# Side-chain swaps in a minibinder against a bacterial DUF4160 protein

The starting design is a helical minibinder of 68 residues with no reliably predicted position on its target, a bacterial DUF4160 domain-containing protein. All structures and binding changes described here are computational predictions, not observations.

Target sequence: MTHPQPGLEEDDLFLMANLSPARTGLPFVVWISPRGNAQHDIRVKVSRGPAAHNFVTVALRPLRVIGGELSAQDLELLRRWVELNWDVLRGYWDGSIQYTEDAIAQLRSIA

Starting design: MSPAERIQEIKENMEQNLAFAIEEMVRRGETDAEEVLDRVFAANKRMYGRLDQEVIDYAIEVFNEATQ

Backbone model:
């Protein structure tokens, strides 16, 4: 029996969008989602690429790793990207930006 | 980036999200094609506001490959 990956929830399977390093300027893939049915505040997931089984879960308010491990350097890079894009990330989470295409179109790179 | 390049990037993002969801559902033991694909299609329409035939065809191919 396959053990579920830490920090991966069933709702996340249908509501995530992956953002490549080329789009974000970060050295890892970021996965964003709307709130959906979540009872927690806004989070993102981080992975190193197509090996989607090693997600790091990062709460954004306040910014902290809550599942998995992320180096201090990588967390600082993520912090810069989140601060740059906070209004878009919050709007997508809260539903004021309904569609993933609209959120992606407004997100900016730190590169 | 041109409008055409942006459209292609969004499509690739849709396909990557679909592939991840399908493969993970199958890995967790969900092998009923109708149930897996209907859930993924509904989620895709919710996230993107549409469901193009090319995306449908890709999802079916991913499901079939994952269940071999």
């Amino acid at each position: 029996m396959t053990h579920p990956q830490p920090g991966l929830e069933e709702d996340d399977l249908f509501l995530m969008a992956n953002l490549s390093p080329a789009r974000t300027g970060l050295p890892f893939v970021v996965w964003i989602s709307p709130r959906g049915n979540a009872q927690h505040d806004i989070r993102v997931k981080v992975s190193r690429g197509p090996a989607a089984h090693n997600f790091v879960t990062v709460a954004l308010r306040p910014l902290r790793v809550i599942g998995g491990e992320l180096s201090a350097q990588d967390l600082e890079l993520l912090r810069r990207w989140v601060e740059l894009n906070w209004d878009v990330l919050r709007g997508y989470w809260d539903g004021s930006i309904q569609y993933t295409e609209d959120a992606i179109a407004q997100l900016r790179s730190i590169a | 980036m041109s409008p055409a390049e942006r459209i292609q990037e969004i499509k690739e993002n849709m396909e990557q999200n679909l592939a991840f969801a399908i493969e993970e559902m199958v890995r967790r033991g969900e092998t009923d094609a109708e149930e897996v694909l209907d859930r993924v299609f509904a989620a895709n329409k919710r996230m993107y506001g549409r469901l193009d035939q090319e995306v449908i065809d890709y999802a079916i191919e991913v499901f079939n490959e994952a269940t071999q």

Each trial modifies the working design, the best one so far. Target residues are always labelled as such; all others belong to the binder.

## Helix 1 and the end of helix 2

Trial 1 makes N13D and F20A in helix 1, and the predicted effect on binding is positive. The binder now takes a defined position. D13 forms a salt bridge with target R23 and rests against target I104, while A20 grazes target N18, W31, P50 and A52. The complementary charge, the reduced bulk or both may help. Both swaps enter the working design.

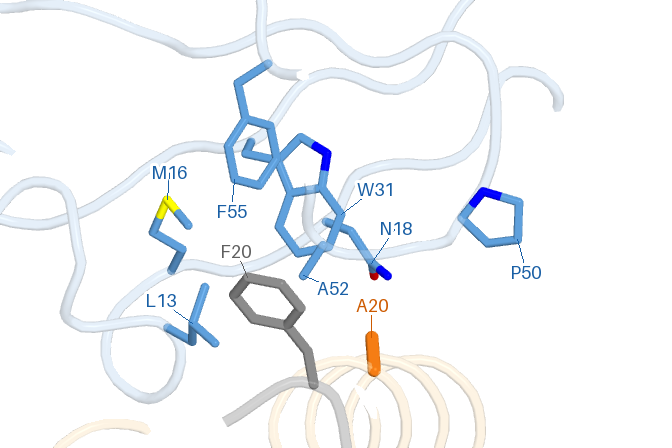
F20A near target N18, W31, P50 and A52, with the old side chain in gray, the new one in orange and target residues in blue. These views use one predicted model apiece and draw its polar contacts as dashes; some don't hold up in repeat predictions, and the text doesn't count them.

Trial 2 makes Y48E in helix 2, which the model suggests hinders recognition of the target. Y48 lies against target T100 and E101, whereas the variant cannot be placed reliably. Glutamate removes the ring and probably repels target E101. Y48 stays.

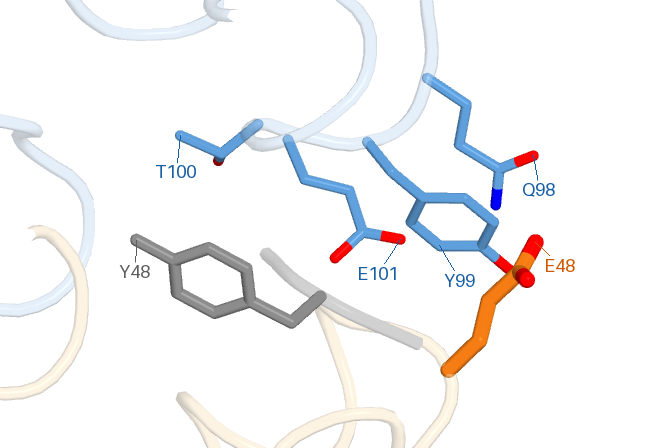
Y48E, laid onto the earlier design's pose, beside target Y99, T100 and E101.

Trial 3 pairs A20F with A21I in helix 1 and is predicted to be strongly destabilizing for binding. Beforehand, A20 sits close to target W31 and A21 meets target L13 and F14; afterwards, the binder's position is uncertain. Two larger neighbours may overfill this surface, though their effects cannot be separated. Neither is kept.

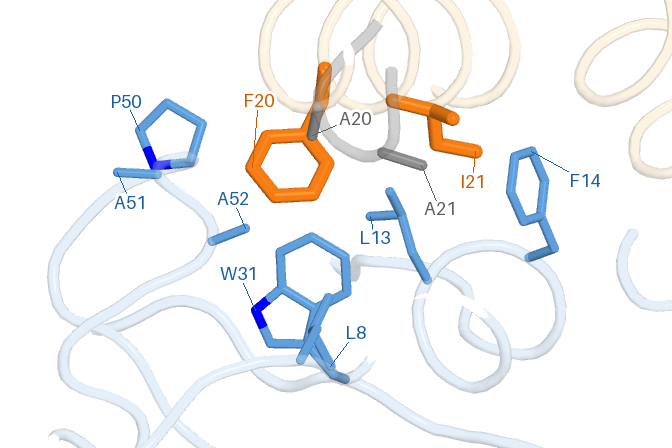
A20F and A21I near target L13, F14, W31 and P50.

Trial 4 makes A21V alone, and the computed effect on binding is strongly positive. Like alanine, valine contacts target L13 and F14. Its extra methyl groups probably fill the space against these hydrophobic side chains more completely. V21 is carried forward.

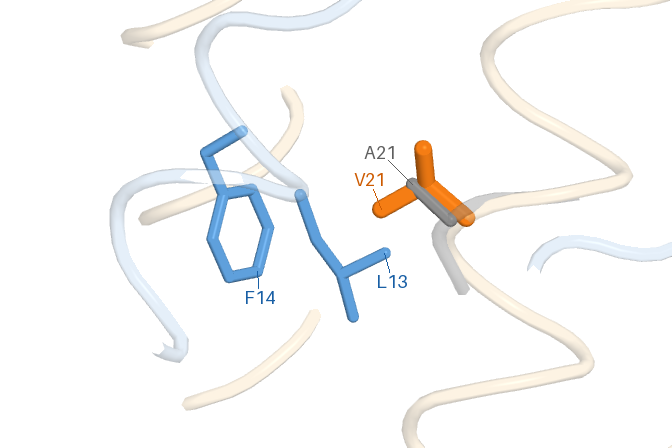
A21V beside target L13 and F14.

## Around target E101

Trial 5 combines R6E in helix 1 with R50N in a loop, and the model suggests that recognition suffers. R6 loses a marginal contact with target A105, and R50 loses its salt bridge to target E101. The bridge from E9 to target R23 also goes, although N17 gains contact with target A17 and N18. The lost charge pairs are a plausible cause, and the swaps are dropped.

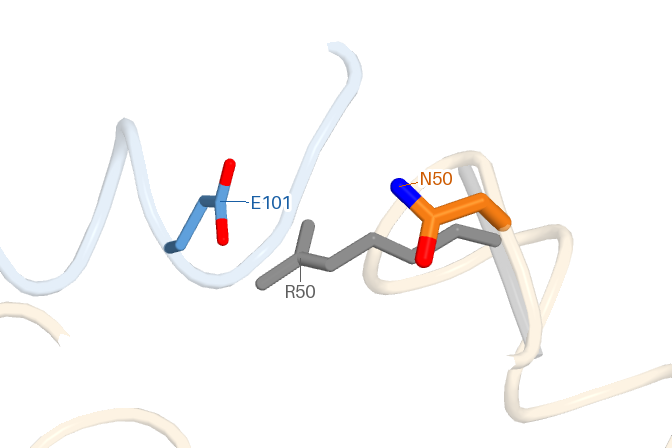
R50N beside target E101.

Trial 6 joins I10A in helix 1 with R50Y, and the computed verdict is a large loss of binding. I10 rests on target E101 and R50 pairs with its charge, but their replacements only brush it. N17 again gains contact with target A17 and N18, apparently without compensating. Neither swap is retained.

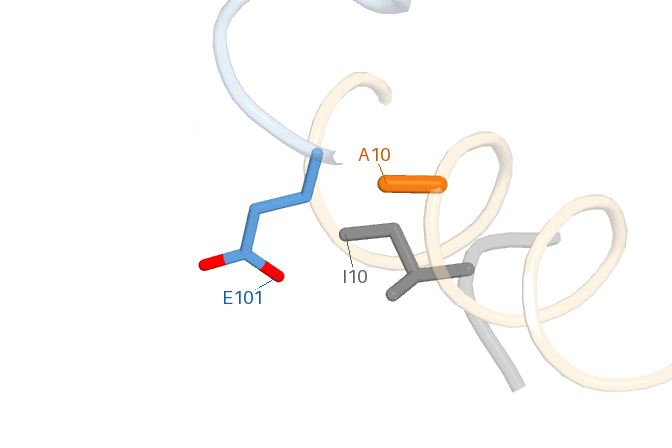
I10A beside target E101.

## Along helices 1 and 2

Trial 7 makes L18K in helix 1, with a strongly negative predicted effect on binding. L18 has no persistent target contact, yet the variant loses its defined placement. The contacts do not explain this result. The working design is unchanged.

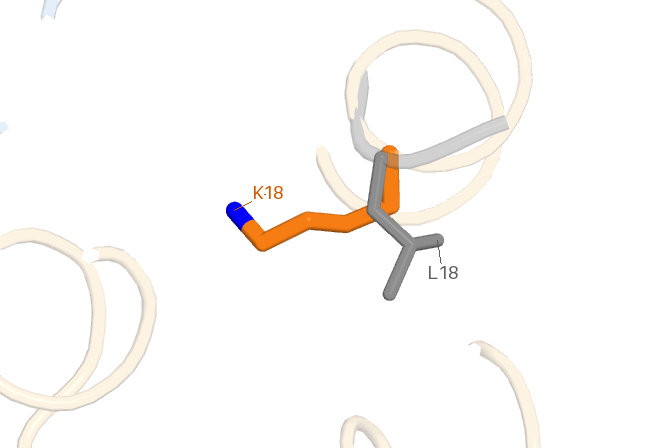
L18K, with no target residue close enough to be drawn.

Trial 8 makes V21R in helix 1 and R39E in helix 2, which the model suggests greatly hinder recognition. V21 contacts target L13 and F14, and R39 also lies against target F14; the variant has no dependable pose. Burying arginine on a hydrophobic patch is probably costly, and the charge reversal may contribute. Both are discarded.

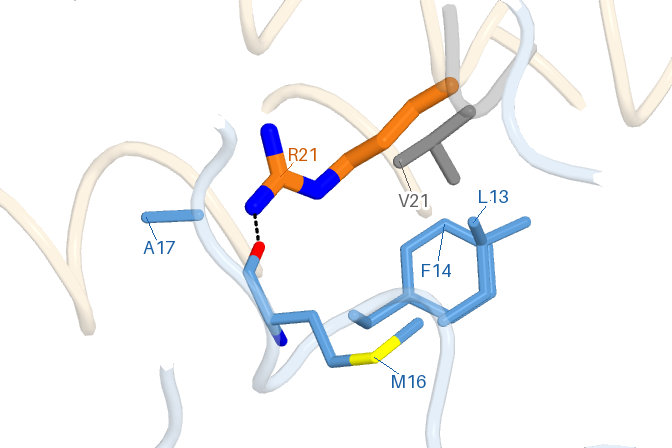
V21R near target L13, F14, M16 and A17.

Trial 9 combines E24L in helix 1 with V40F in helix 2 and is predicted to destabilize binding severely. E24 touches target L13 and A52 and hydrogen-bonds to target H53, while V40 meets target F14. The variant cannot be positioned with confidence. Leucine cannot make that hydrogen bond, and phenylalanine may crowd the site. Neither is kept.

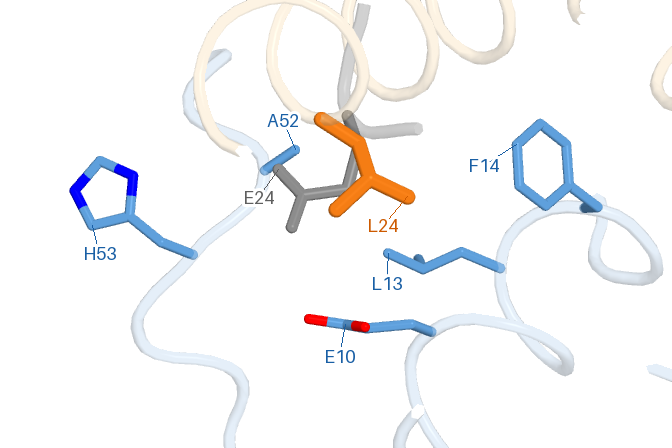
E24L near target L13, A52 and H53.

Trial 10 makes Y48F, and its modelled effect on binding is neutral. The ring keeps contact with target E101 but not target T100, while N17 gains contact with target A17 and N18. The hydroxyl therefore seems dispensable, but without a clear gain Y48 stays.

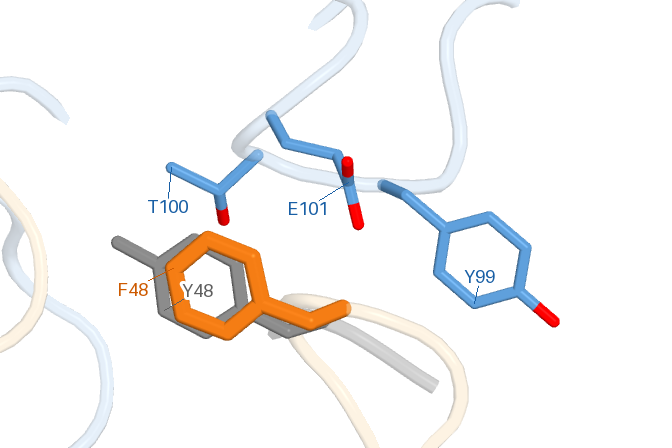
Y48F beside target Y99, T100 and E101.

## Around target N18 and H53

Trial 11 makes M14Q in helix 1 and I60V in helix 3, which the model suggests enhance recognition. Neither position has a lasting target contact before or after. However, Q16 gains a hydrogen bond to target N18, and N17 settles against that residue, trading a bond to its backbone for one to its side chain. The benefit appears indirect, and both swaps are adopted.

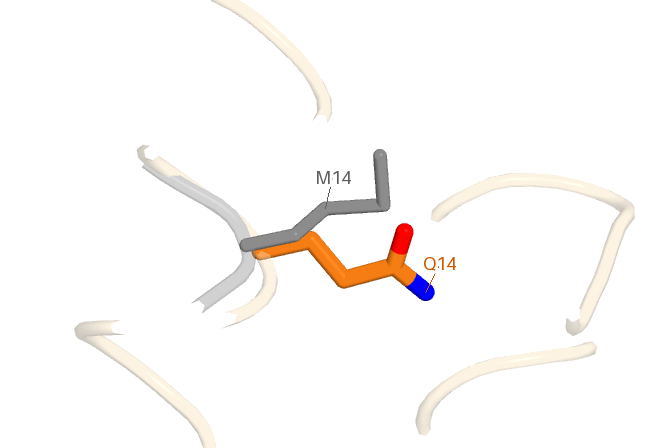
M14Q, with no target residue near enough to show.

Trial 12 makes the reversions Q14M and V21A, and the computed verdict is much weaker binding. Position 14 remains out of contact, while A21 reaches target F14 but no longer target L13. Q16 loses its hydrogen bond to target N18, N17 returns to that residue's backbone, and R27 loses its bond to target H53. The result fits trial 4, although either reversion may contribute. Q14 and V21 stay.

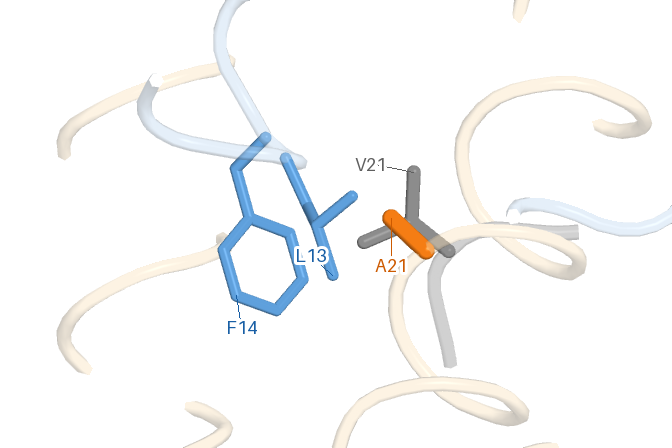
V21A beside target L13 and F14.

Trial 13 makes E24A and R27L in helix 1, and the predicted effect on binding is strongly negative. Both original side chains hydrogen-bond to target H53. A24 retains only the contact with target A52, and L27 makes no consistent contact, suggesting that the histidine needs polar partners long enough to reach it. The pair is dropped.

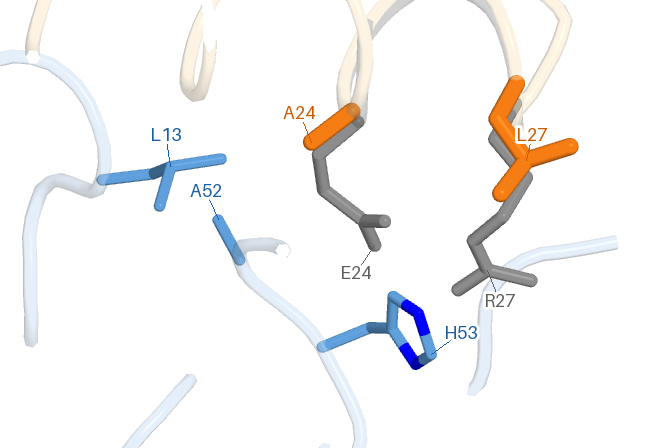
E24A and R27L near target L13, A52 and H53.

Trial 14 makes R28K in helix 1, which the model suggests leaves recognition about the same. The faint contacts of R28 with target L13 and A52 disappear, as does the contact of M25 with target L13. These seem to matter little, and lysine preserves the charge. R28 stays.

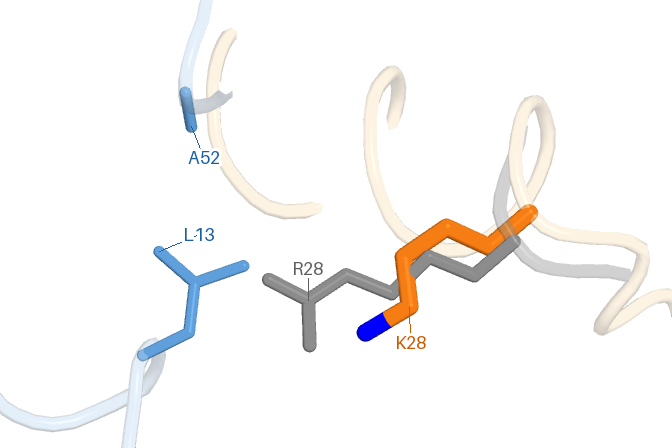
R28K near target L13 and A52.

## The surfaces around target F14 and W31

Trial 15 combines V36Y and R39A in helix 2 and is predicted to be highly destabilizing for binding. Y36 meets target F14 more fully than valine does, and A39 still touches it, but the salt bridge from R39 to target D12 is gone. Elsewhere, R46 gains hydrogen bonds to the target backbone, while Q16 and N17 lose bonds to the target N18 side chain and M47 leaves target L15. The added contacts apparently cannot offset these losses. Neither swap is kept.

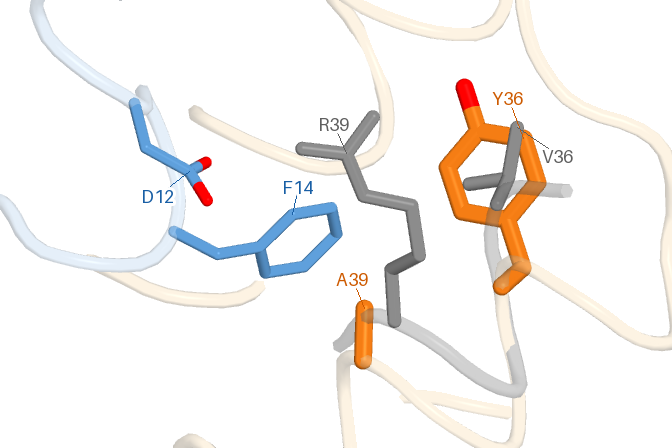
V36Y and R39A beside target D12 and F14.

Trial 16 makes Q16F in helix 1 and E35K in helix 2, with a positive computed effect on binding. Q16 hydrogen-bonds to target N18; F16 does so through its backbone and also spreads over target N18, S20, V29 and P50. Position 35 gives up a slight contact with target F14. Elsewhere, E12 pairs with target R23, A20 meets target W31 and R46 bonds to the backbone of target F14, although helix 2 loses some packing against target F14 and L15. The ring's broad footprint is a plausible benefit, but it is not tested alone. Both swaps are carried forward.

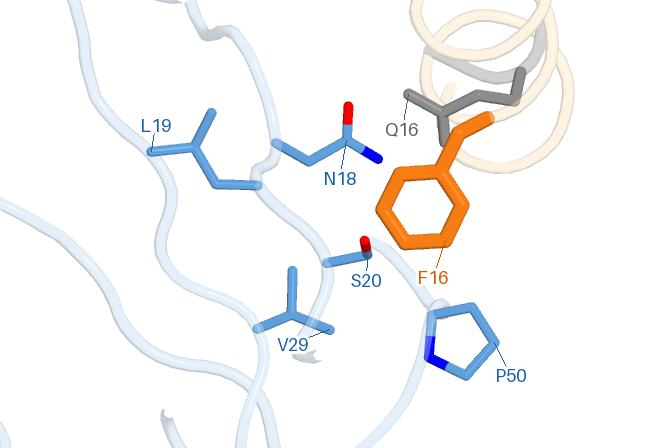
Q16F near target N18, S20, V29 and P50.

Trial 17 makes A20F and V60I, which the model suggests sharply impair recognition. Position 60 stays off the interface. A20 contacts target W31, and F20 additionally reaches target P50, A51 and F55. However, hydrogen bonds from F16 to target N18, and from E24 and R27 to target H53, are lost. The larger ring may wedge helix 1 away from these partners. Both swaps are discarded.

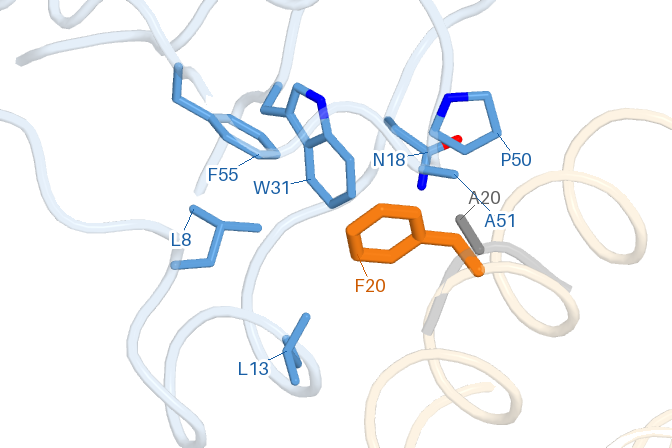
A20F near target W31, P50, A51 and F55.

Trial 18 pairs E15R with L18K in helix 1 and is predicted to be stabilizing for binding. Neither position holds a target contact before or after. V40 regains target F14, and R46 and M47 regain target L15, while the E12 salt bridge and the R46 hydrogen bond from trial 16 disappear. The contrast with trial 7 suggests that the effect of L18K depends on the surrounding sequence, though direct contacts do not show why. Both swaps join the working design.

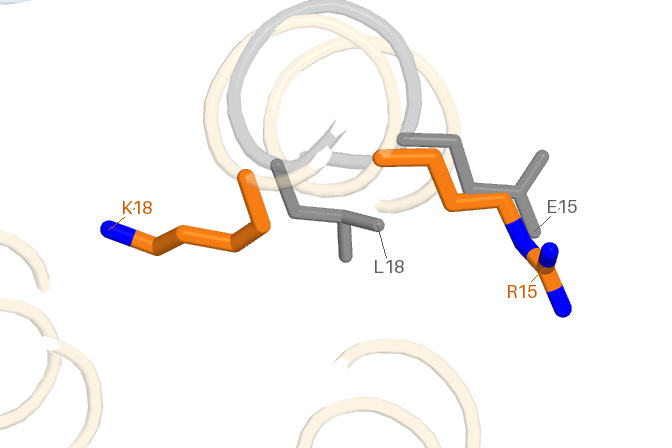
E15R and L18K, with no target residue close enough to be drawn.

Trial 19 makes R39Q and M47V in helix 2, and the expected effect on binding is strongly negative. Q39 still touches target F14 but cannot form the salt bridge with target D12. V47 keeps its contact with target L15 and its backbone hydrogen bonds to target T100, but loses methionine's packing against target A17 and T100. Lost charge, shorter reach or both may be responsible. Neither is adopted.

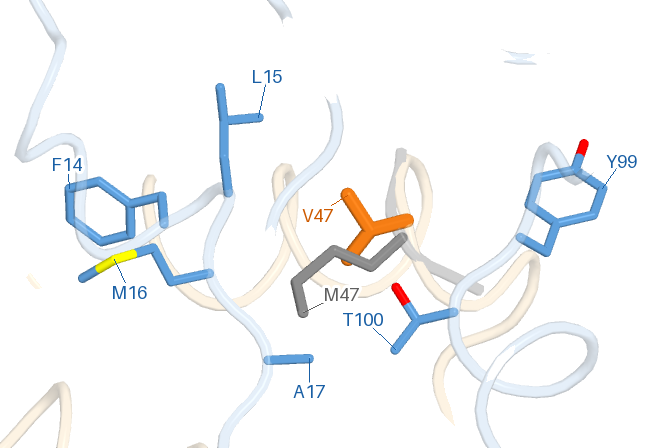
M47V near target L15, A17 and T100.

## The whole interface

The best design is the one from trial 18, carrying N13D, M14Q, E15R, Q16F, L18K, F20A, A21V, E35K and I60V. Its interface is confidently modelled, and it is predicted to bind far better than the start.

Final design: MSPAERIQEIKEDQRFNKAAVIEEMVRRGETDAEKVLDRVFAANKRMYGRLDQEVIDYAVEVFNEATQ

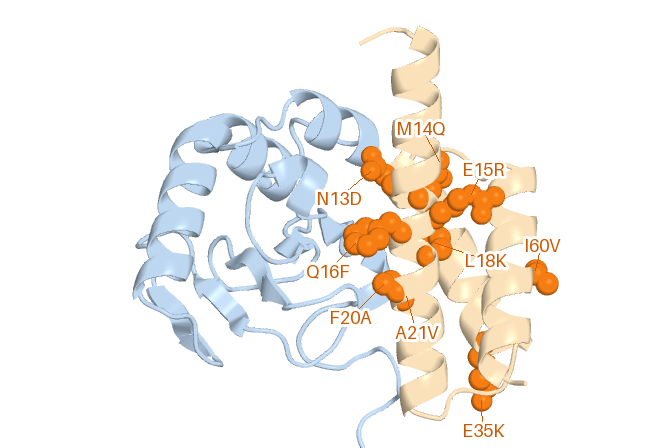
The final complex, with the target in pale blue, the binder in pale orange and side chains that differ from the start as orange spheres.

The predictions favor a closely fitted hydrophobic centre. Compact V21 meets target L13 and F14, with M25, V40 and A43 also around target F14. Small A20 lies against target W31, aromatic F16 covers target V29 and P50, and long M47 spans target L15, A17 and T100. Against target E101, they favor I10 and an aromatic ring at position 48, either tyrosine or phenylalanine.

Around this centre, they favor complementary polar groups: acidic E9 and D13 for target R23, basic R39 and R50 for target D12 and E101 respectively, N17 for target N18, and E24 and R27 for target H53. They disfavor glutamate at position 48. Judging from paired swaps, they also argue against bulk at positions 20 and 40, charge at position 21, shorter side chains at positions 10 and 47, and removing the polar partners of target D12, H53 and E101.